# Side chains at the interface of a minibinder and a bulb-type lectin domain

The starting design was a 78-residue minibinder that rested two helices against a bulb-type lectin domain-containing protein from Couchioplanes caeruleus. All structures and binding outcomes here were predicted by computer, not measured.

Target: MVGVARTGPGYALVDRAGRVTAFATSGTAPRSVLYPGERLHPGEQLTSGNGRYVLVMQGDGNLVEYDAGRPVWASGTNGRSGAVLEAQQDGNFVVYAPGHVAVWSTGTSGRPGSVLRIQDDRNVVVYAPGNLAAWASQTGV

Starting binder: DVNVDWSDLSSKEMKEFIVFLESFMKEVREKRSKGELTEKVLKKIARKHLKKYSKFSPNVKKFMKLFVEDMIEDHAAQ

Backbone model:
């Protein structure tokens, strides 16, 4: 072990070969689910349980899924710097530009308790209660 | 794995479920921010809020239980 690298949600231990032995620090463990009332602020992300896929709320205002550094899905909201993804109580997931201006959504209002999950199959899915798929990125492998 | 008929949830029942969600998630977030959200603590919060809203309709209580069980399962997989 030759160093500690900062990651977005925590810290990773890095050996001389560059191999990462990551472990969560208190309060910043990677998460694969966004729950009602939560947000992804610029630079924040969800990470699949297997660690391979990330959904990033980018500082440029685009919401993007990556597979090992390759973009595989995007909301197309680049140019709206400072945008935030909100998990609303009504079940909708909305990218808001500064000033609380809606610029993209999953269109899933009316199903409170819905969650957004990035999965080990790469698909990003809004599930209503009872595991009812209400929206998907359709990026599954 | 329980079949849920989402179409049976009335507008009133949706509002009741949202009341539960706001109450439950507020306490979950408070415990998480303090680094105190263990599985045991999460289950305790869940029991507290399920009891607090035990007079909501049977449909709402079913949705409350499904949400809580899914969250506990997600937490345990961490």

On binder helix 1, F17, I18 and L21 gathered around target P112, while E22 met target Q89, and R29 and R32 reached target E38. Binder M25 joined F67, M71 and D74 of helix 3 around target Y35. Binder F63 and the loop residue W6 lay against target P129.

Each trial made replacements in the baseline, the best design up to that point.

## 1. V4Q/R29Y

With V4Q/R29Y, computed binding went down sharply. Binder V4, in a loop, had grazed target G130, and R29 had rested on target E38. The variant had no reliable placement, so neither replacement could be singled out.

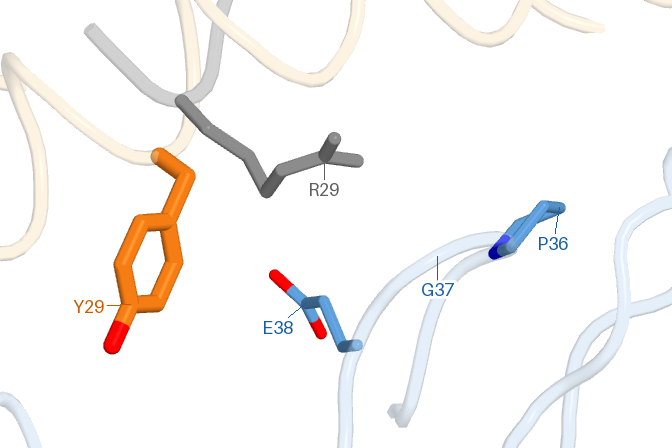
R29Y near target P36, G37 and E38, with the old side chain gray, the new one orange and target residues blue. In every panel, a dashed line is a polar contact in that particular model; some don't hold up in repeat predictions, and the text doesn't count them.

## 2. M14V/L21W

M14V/L21W sent computed binding far down. On helix 1, M14 had brushed target G110 and P112, while L21 had sat against P112 and G113. No dependable pose emerged. Tryptophan may have been too bulky so near the target backbone, though M14V could also have contributed.

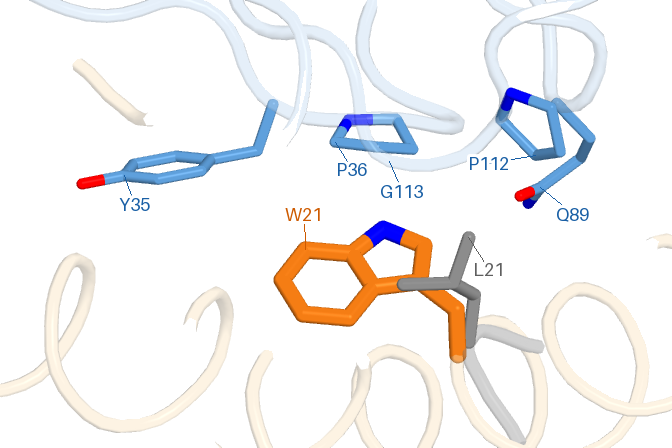
L21W, overlaid on the earlier pose, near target Q89, P112 and G113.

## 3. E22M/F63Y

Computed binding went up with E22M/F63Y, which became the baseline. Binder M22 kept the contact with target Q89, and Y63 the one with target P129. Elsewhere, binder L66 and D74 gained contacts with target G130 and V33 respectively, while W6 left target P112 and P129. Methionine may have been easier to bury than charged glutamate, and tyrosine preserved a ring against proline, but either could have supplied the gain.

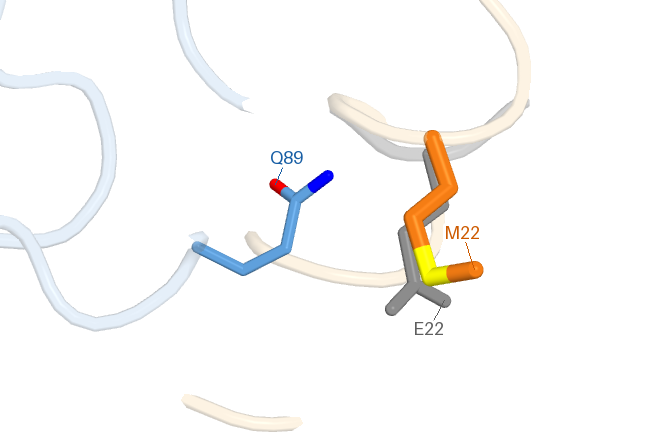
E22M beside target Q89.

## 4. L21F/M71F

After L21F/M71F, computed binding went down steeply. Binder L21 had covered target P112 and G113, and M71 had leaned on target Y35. The variant could not be placed with confidence, perhaps because one or both rigid rings fitted poorly where aliphatic chains had been.

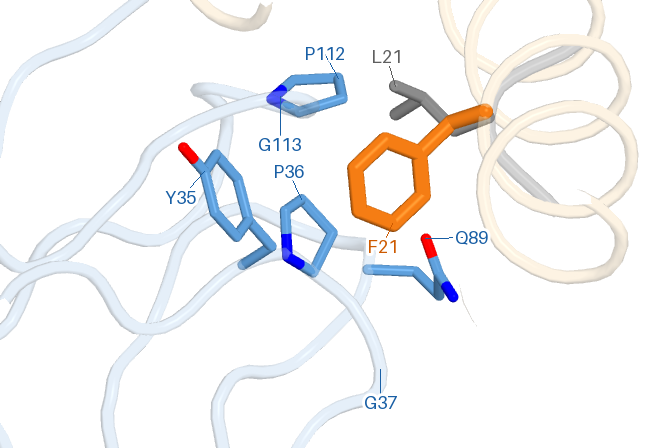
L21F, overlaid on the earlier pose, near target P36, P112 and G113.

## 5. D5E/F67Y

D5E/F67Y took computed binding a long way down. Binder D5 had only skimmed target G110, whereas F67 had nestled among target Y35, P36 and G113. The new pose was uncertain, but burying a hydroxyl without a hydrogen-bond partner was one plausible cost.

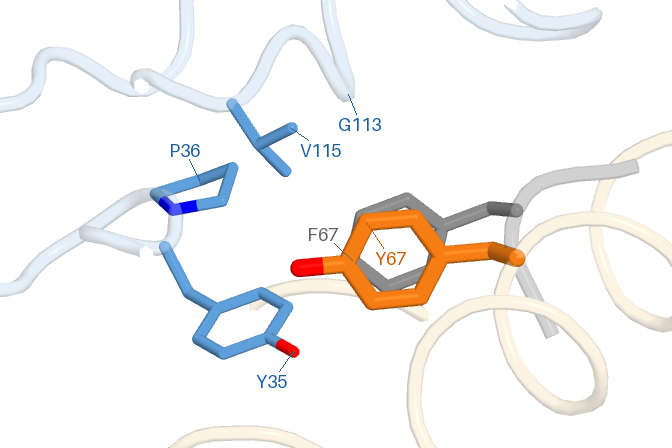
F67Y among target Y35, P36, G113 and V115.

## 6. D74W

With D74W alone, computed binding went down heavily. Binder D74 had touched target V33, hydrogen-bonded to Y35 and formed a salt bridge with R117. Tryptophan left no trustworthy pose, probably through the loss of the carboxylate, the added bulk, or both.

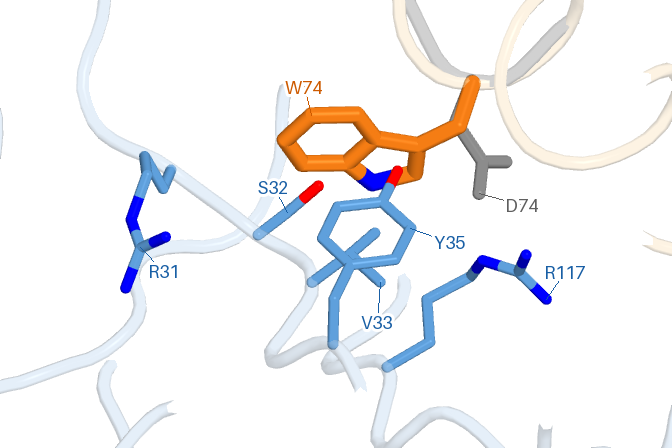
D74W, overlaid on the earlier pose, near target V33, Y35 and R117.

## 7. M25L/F67Y

Computed binding went far down for M25L/F67Y. Both original side chains had pressed on target Y35, and the variant found no convincing position. A second large loss involving F67Y cast suspicion on its hydroxyl, although neither trial isolated it.

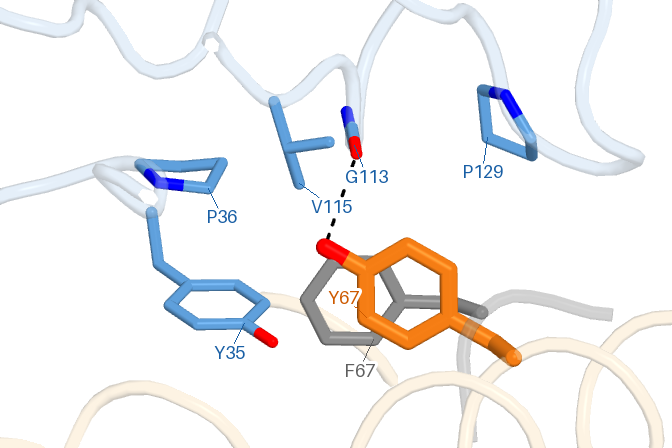
F67Y near target Y35, P36, G113 and P129.

## 8. M71F

M71F by itself brought computed binding down. Binder F71 still lay on target Y35, so methionine's flexibility may simply have given a better fit. The loss was milder than in trial 4, suggesting that L21F had done additional harm there.

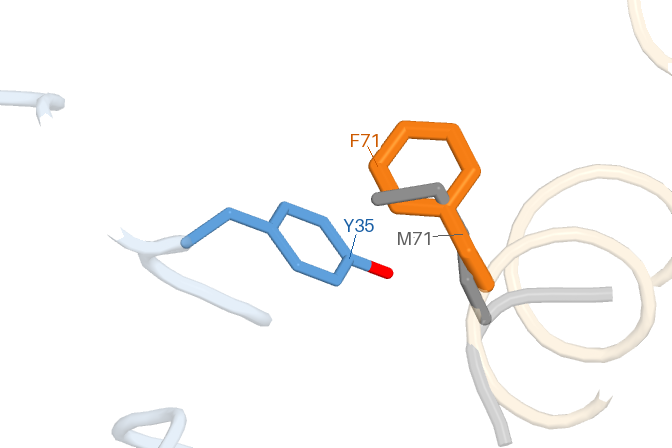
M71F beside target Y35.

## 9. D70Q

With D70Q, computed binding went up greatly, and the replacement was carried forward. On helix 3, D70 had hydrogen-bonded to the backbone of target G130, while Q70 only brushed target V115, R117 and N131. Binder L66 and D74 also lost their contacts with target G130 and V33. These contacts did not explain the gain. Removing a charge that was costly to shield from water was one possibility.

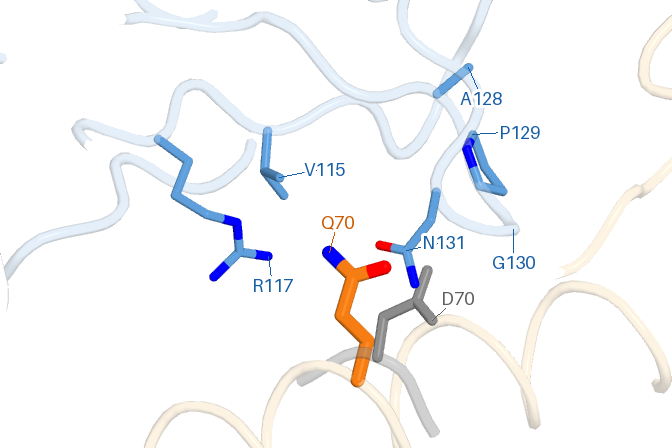
D70Q near target V115, R117, G130 and N131.

## 10. V4S

V4S left computed binding essentially unchanged, and the baseline kept valine. Binder V4 had lightly touched target G130 and L132. Serine made no lasting contact, while binder W6 regained target P112 and P129. Position 4 seemed to contribute little.

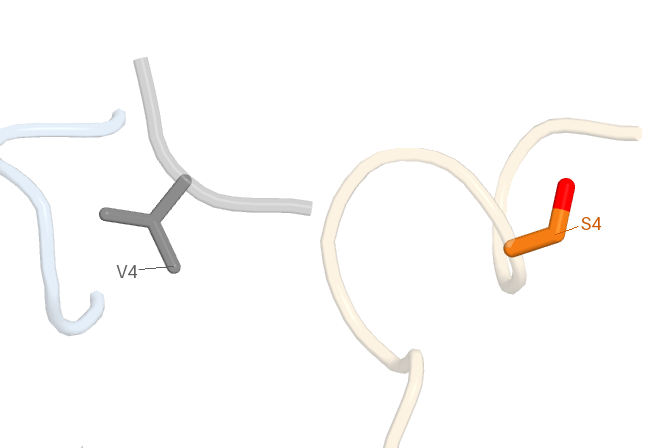
V4S, with the old binder overlaid on the new pose and no target residue near enough to draw.

## 11. D5N/R29M

D5N/R29M moved computed binding up and became the baseline. Binder position 5 had no persistent contact before or after. M29 lay against target G37 as well as E38, which R29 had already reached. That broader packing may have helped, though the effect of D5N was not separated from it.

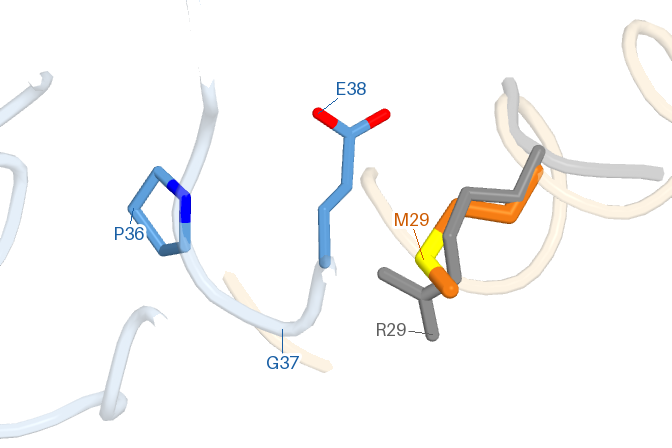
R29M near target P36, G37 and E38.

## 12. Q70D

On reversal of the earlier replacement by Q70D, computed binding went down sharply. Binder Q70 had grazed target R117 and N131. D70 grazed only N131, and binder D74 stopped packing against target Y35. Together with trial 9, this suggested that aspartate was poorly suited here despite the nearby arginine, perhaps because binder D74 placed another negative charge one turn away.

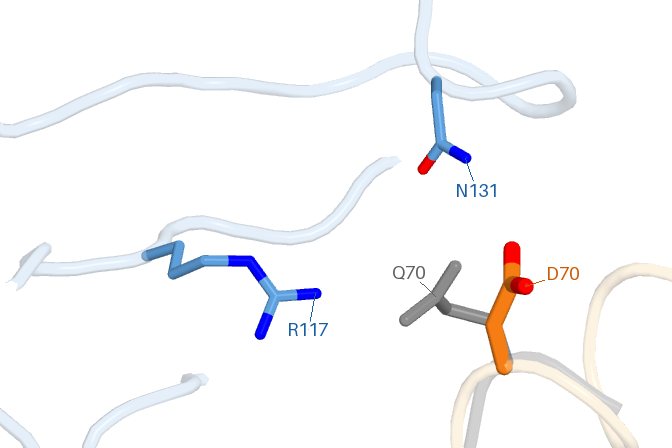
Q70D near target R117 and N131.

## 13. L21Q/F67H

L21Q/F67H drove computed binding far down. Binder L21 and F67 had together covered target Y35, P36, P112 and G113, and no reliable arrangement remained. More polar side chains probably suited this surface of rings and backbone poorly.

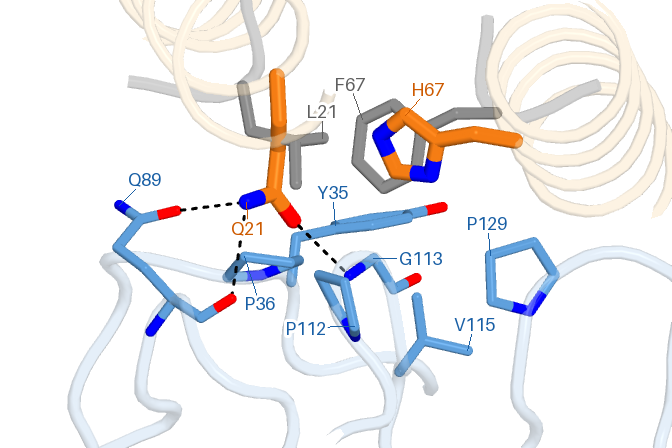
L21Q/F67H near target Y35, P36, P112 and G113.

## 14. V68I/Q70L

Computed binding went down with V68I/Q70L. Position 68 on helix 3 made no sustained target contact in either form. Binder L70 packed against target V115 in place of glutamine's light polar contacts, and binder I18 lost its contact with target Q89. A neutral polar side chain may have suited position 70 better, though I68 could have disturbed the binder's own packing.

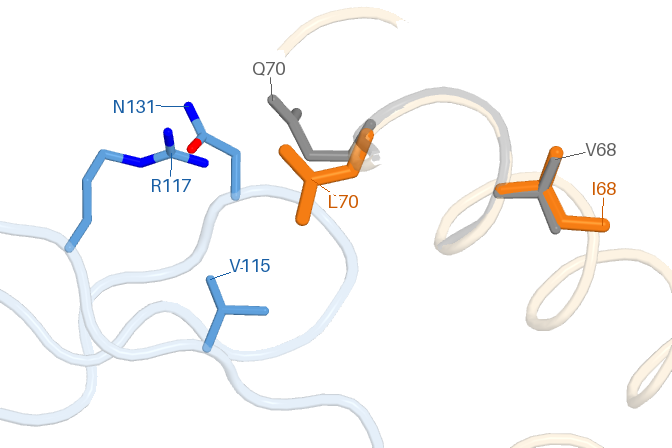
V68I/Q70L with target V115, R117 and N131.

## 15. M25Y

M25Y pushed computed binding steeply down. Binder M25 had fitted against target Y35 and E38, whereas the variant had no credible pose. The space probably accommodated a slender, flexible chain more readily than a broad ring.

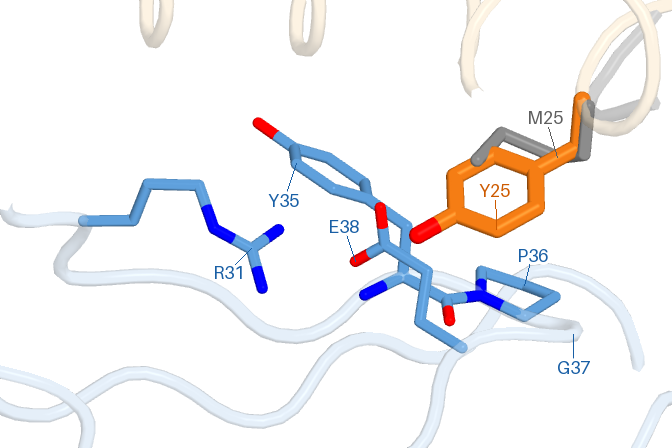
M25Y, overlaid on the earlier pose, near target Y35, G37 and E38.

## 16. L21N/M22L

For L21N/M22L, computed binding went down. Binder N21 exchanged leucine's contacts with target P112 and G113 for packing on P36 and a hydrogen bond to Q89. Binder L22 stayed on target Q89, and W6 gained target P129. The new hydrogen bond may not have repaid the lost nonpolar cover, although M22L could have shared the blame.

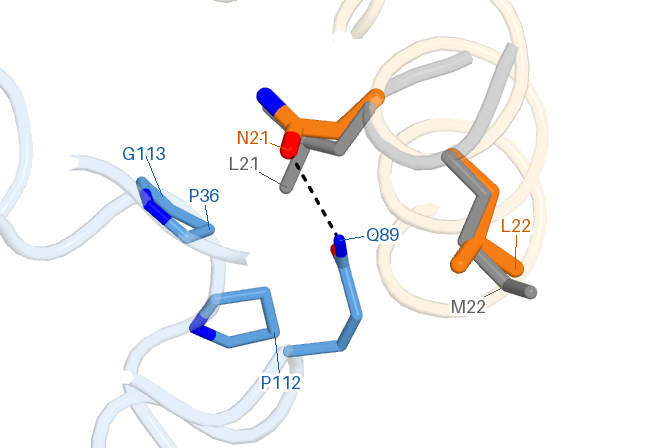
L21N/M22L near target P36, Q89, P112 and G113.

## 17. M71N

With M71N, computed binding went down by a wide margin. Binder N71 still met target Y35, as methionine had, but I18 lost target Q89. Read alongside M71F, this suggested a preference for a side chain both nonpolar and flexible.

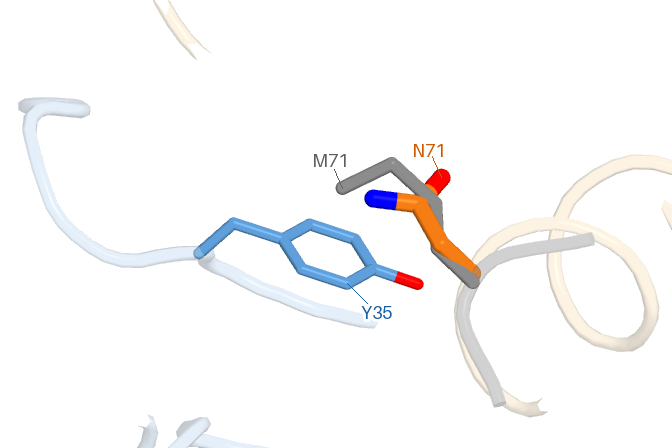
M71N beside target Y35.

## 18. W6E/Q70Y

W6E/Q70Y brought computed binding down. Binder W6 had rested on target R111 and A134, while E6 scarcely reached R111. Binder Y70 went beyond glutamine's faint contacts, packing on target V33, Y35 and V115 and hydrogen-bonding to R117. Binder F17 and D74 also gained target P129 and V33 respectively. Losing tryptophan may have outweighed these additions, or tyrosine may itself have been unfavorable.

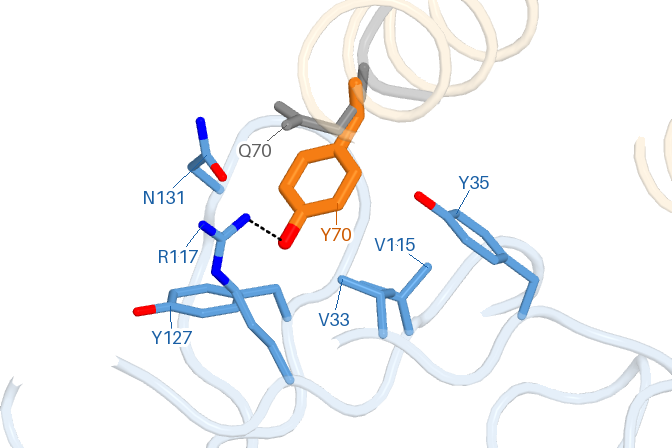
Q70Y among target V33, Y35, V115 and R117.

## The final design and what this target wants

The best design came from trial 11 and carried D5N/E22M/R29M/F63Y/D70Q. Its computed binding was far above that of the start, and its interface was predicted with confidence.

Final binder: DVNVNWSDLSSKEMKEFIVFLMSFMKEVMEKRSKGELTEKVLKKIARKHLKKYSKFSPNVKKYMKLFVEQMIEDHAAQ

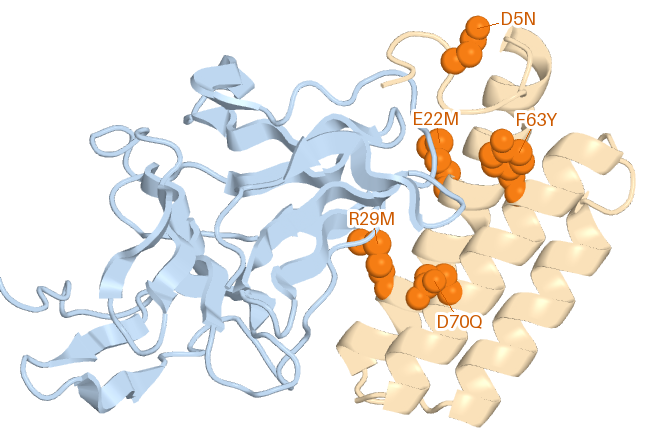
The final complex, with the target pale blue, the binder pale orange and side chains that differ from the start as orange spheres.

The predictions favored nonpolar cover over two target patches: binder F17, I18 and L21 around target P112, and binder M25, F67 and M71 around target Y35. Flexible methionine was preferred at binder positions 25 and 71. Leucine at 21 and phenylalanine at 67 also appeared important, although that evidence came from paired replacements.

Around this center, the predictions favored binder D74 facing target Y35 and R117, with neutral glutamine at binder position 70. Methionines at 22 and 29 and tyrosine at 63 belonged to favorable pairs, without individual credit. The clearest things to avoid in the binder were aspartate at 70, asparagine at 71 and the aromatic replacements at 25, 71 and 74, followed by bulkier or more polar side chains at 21 and 67.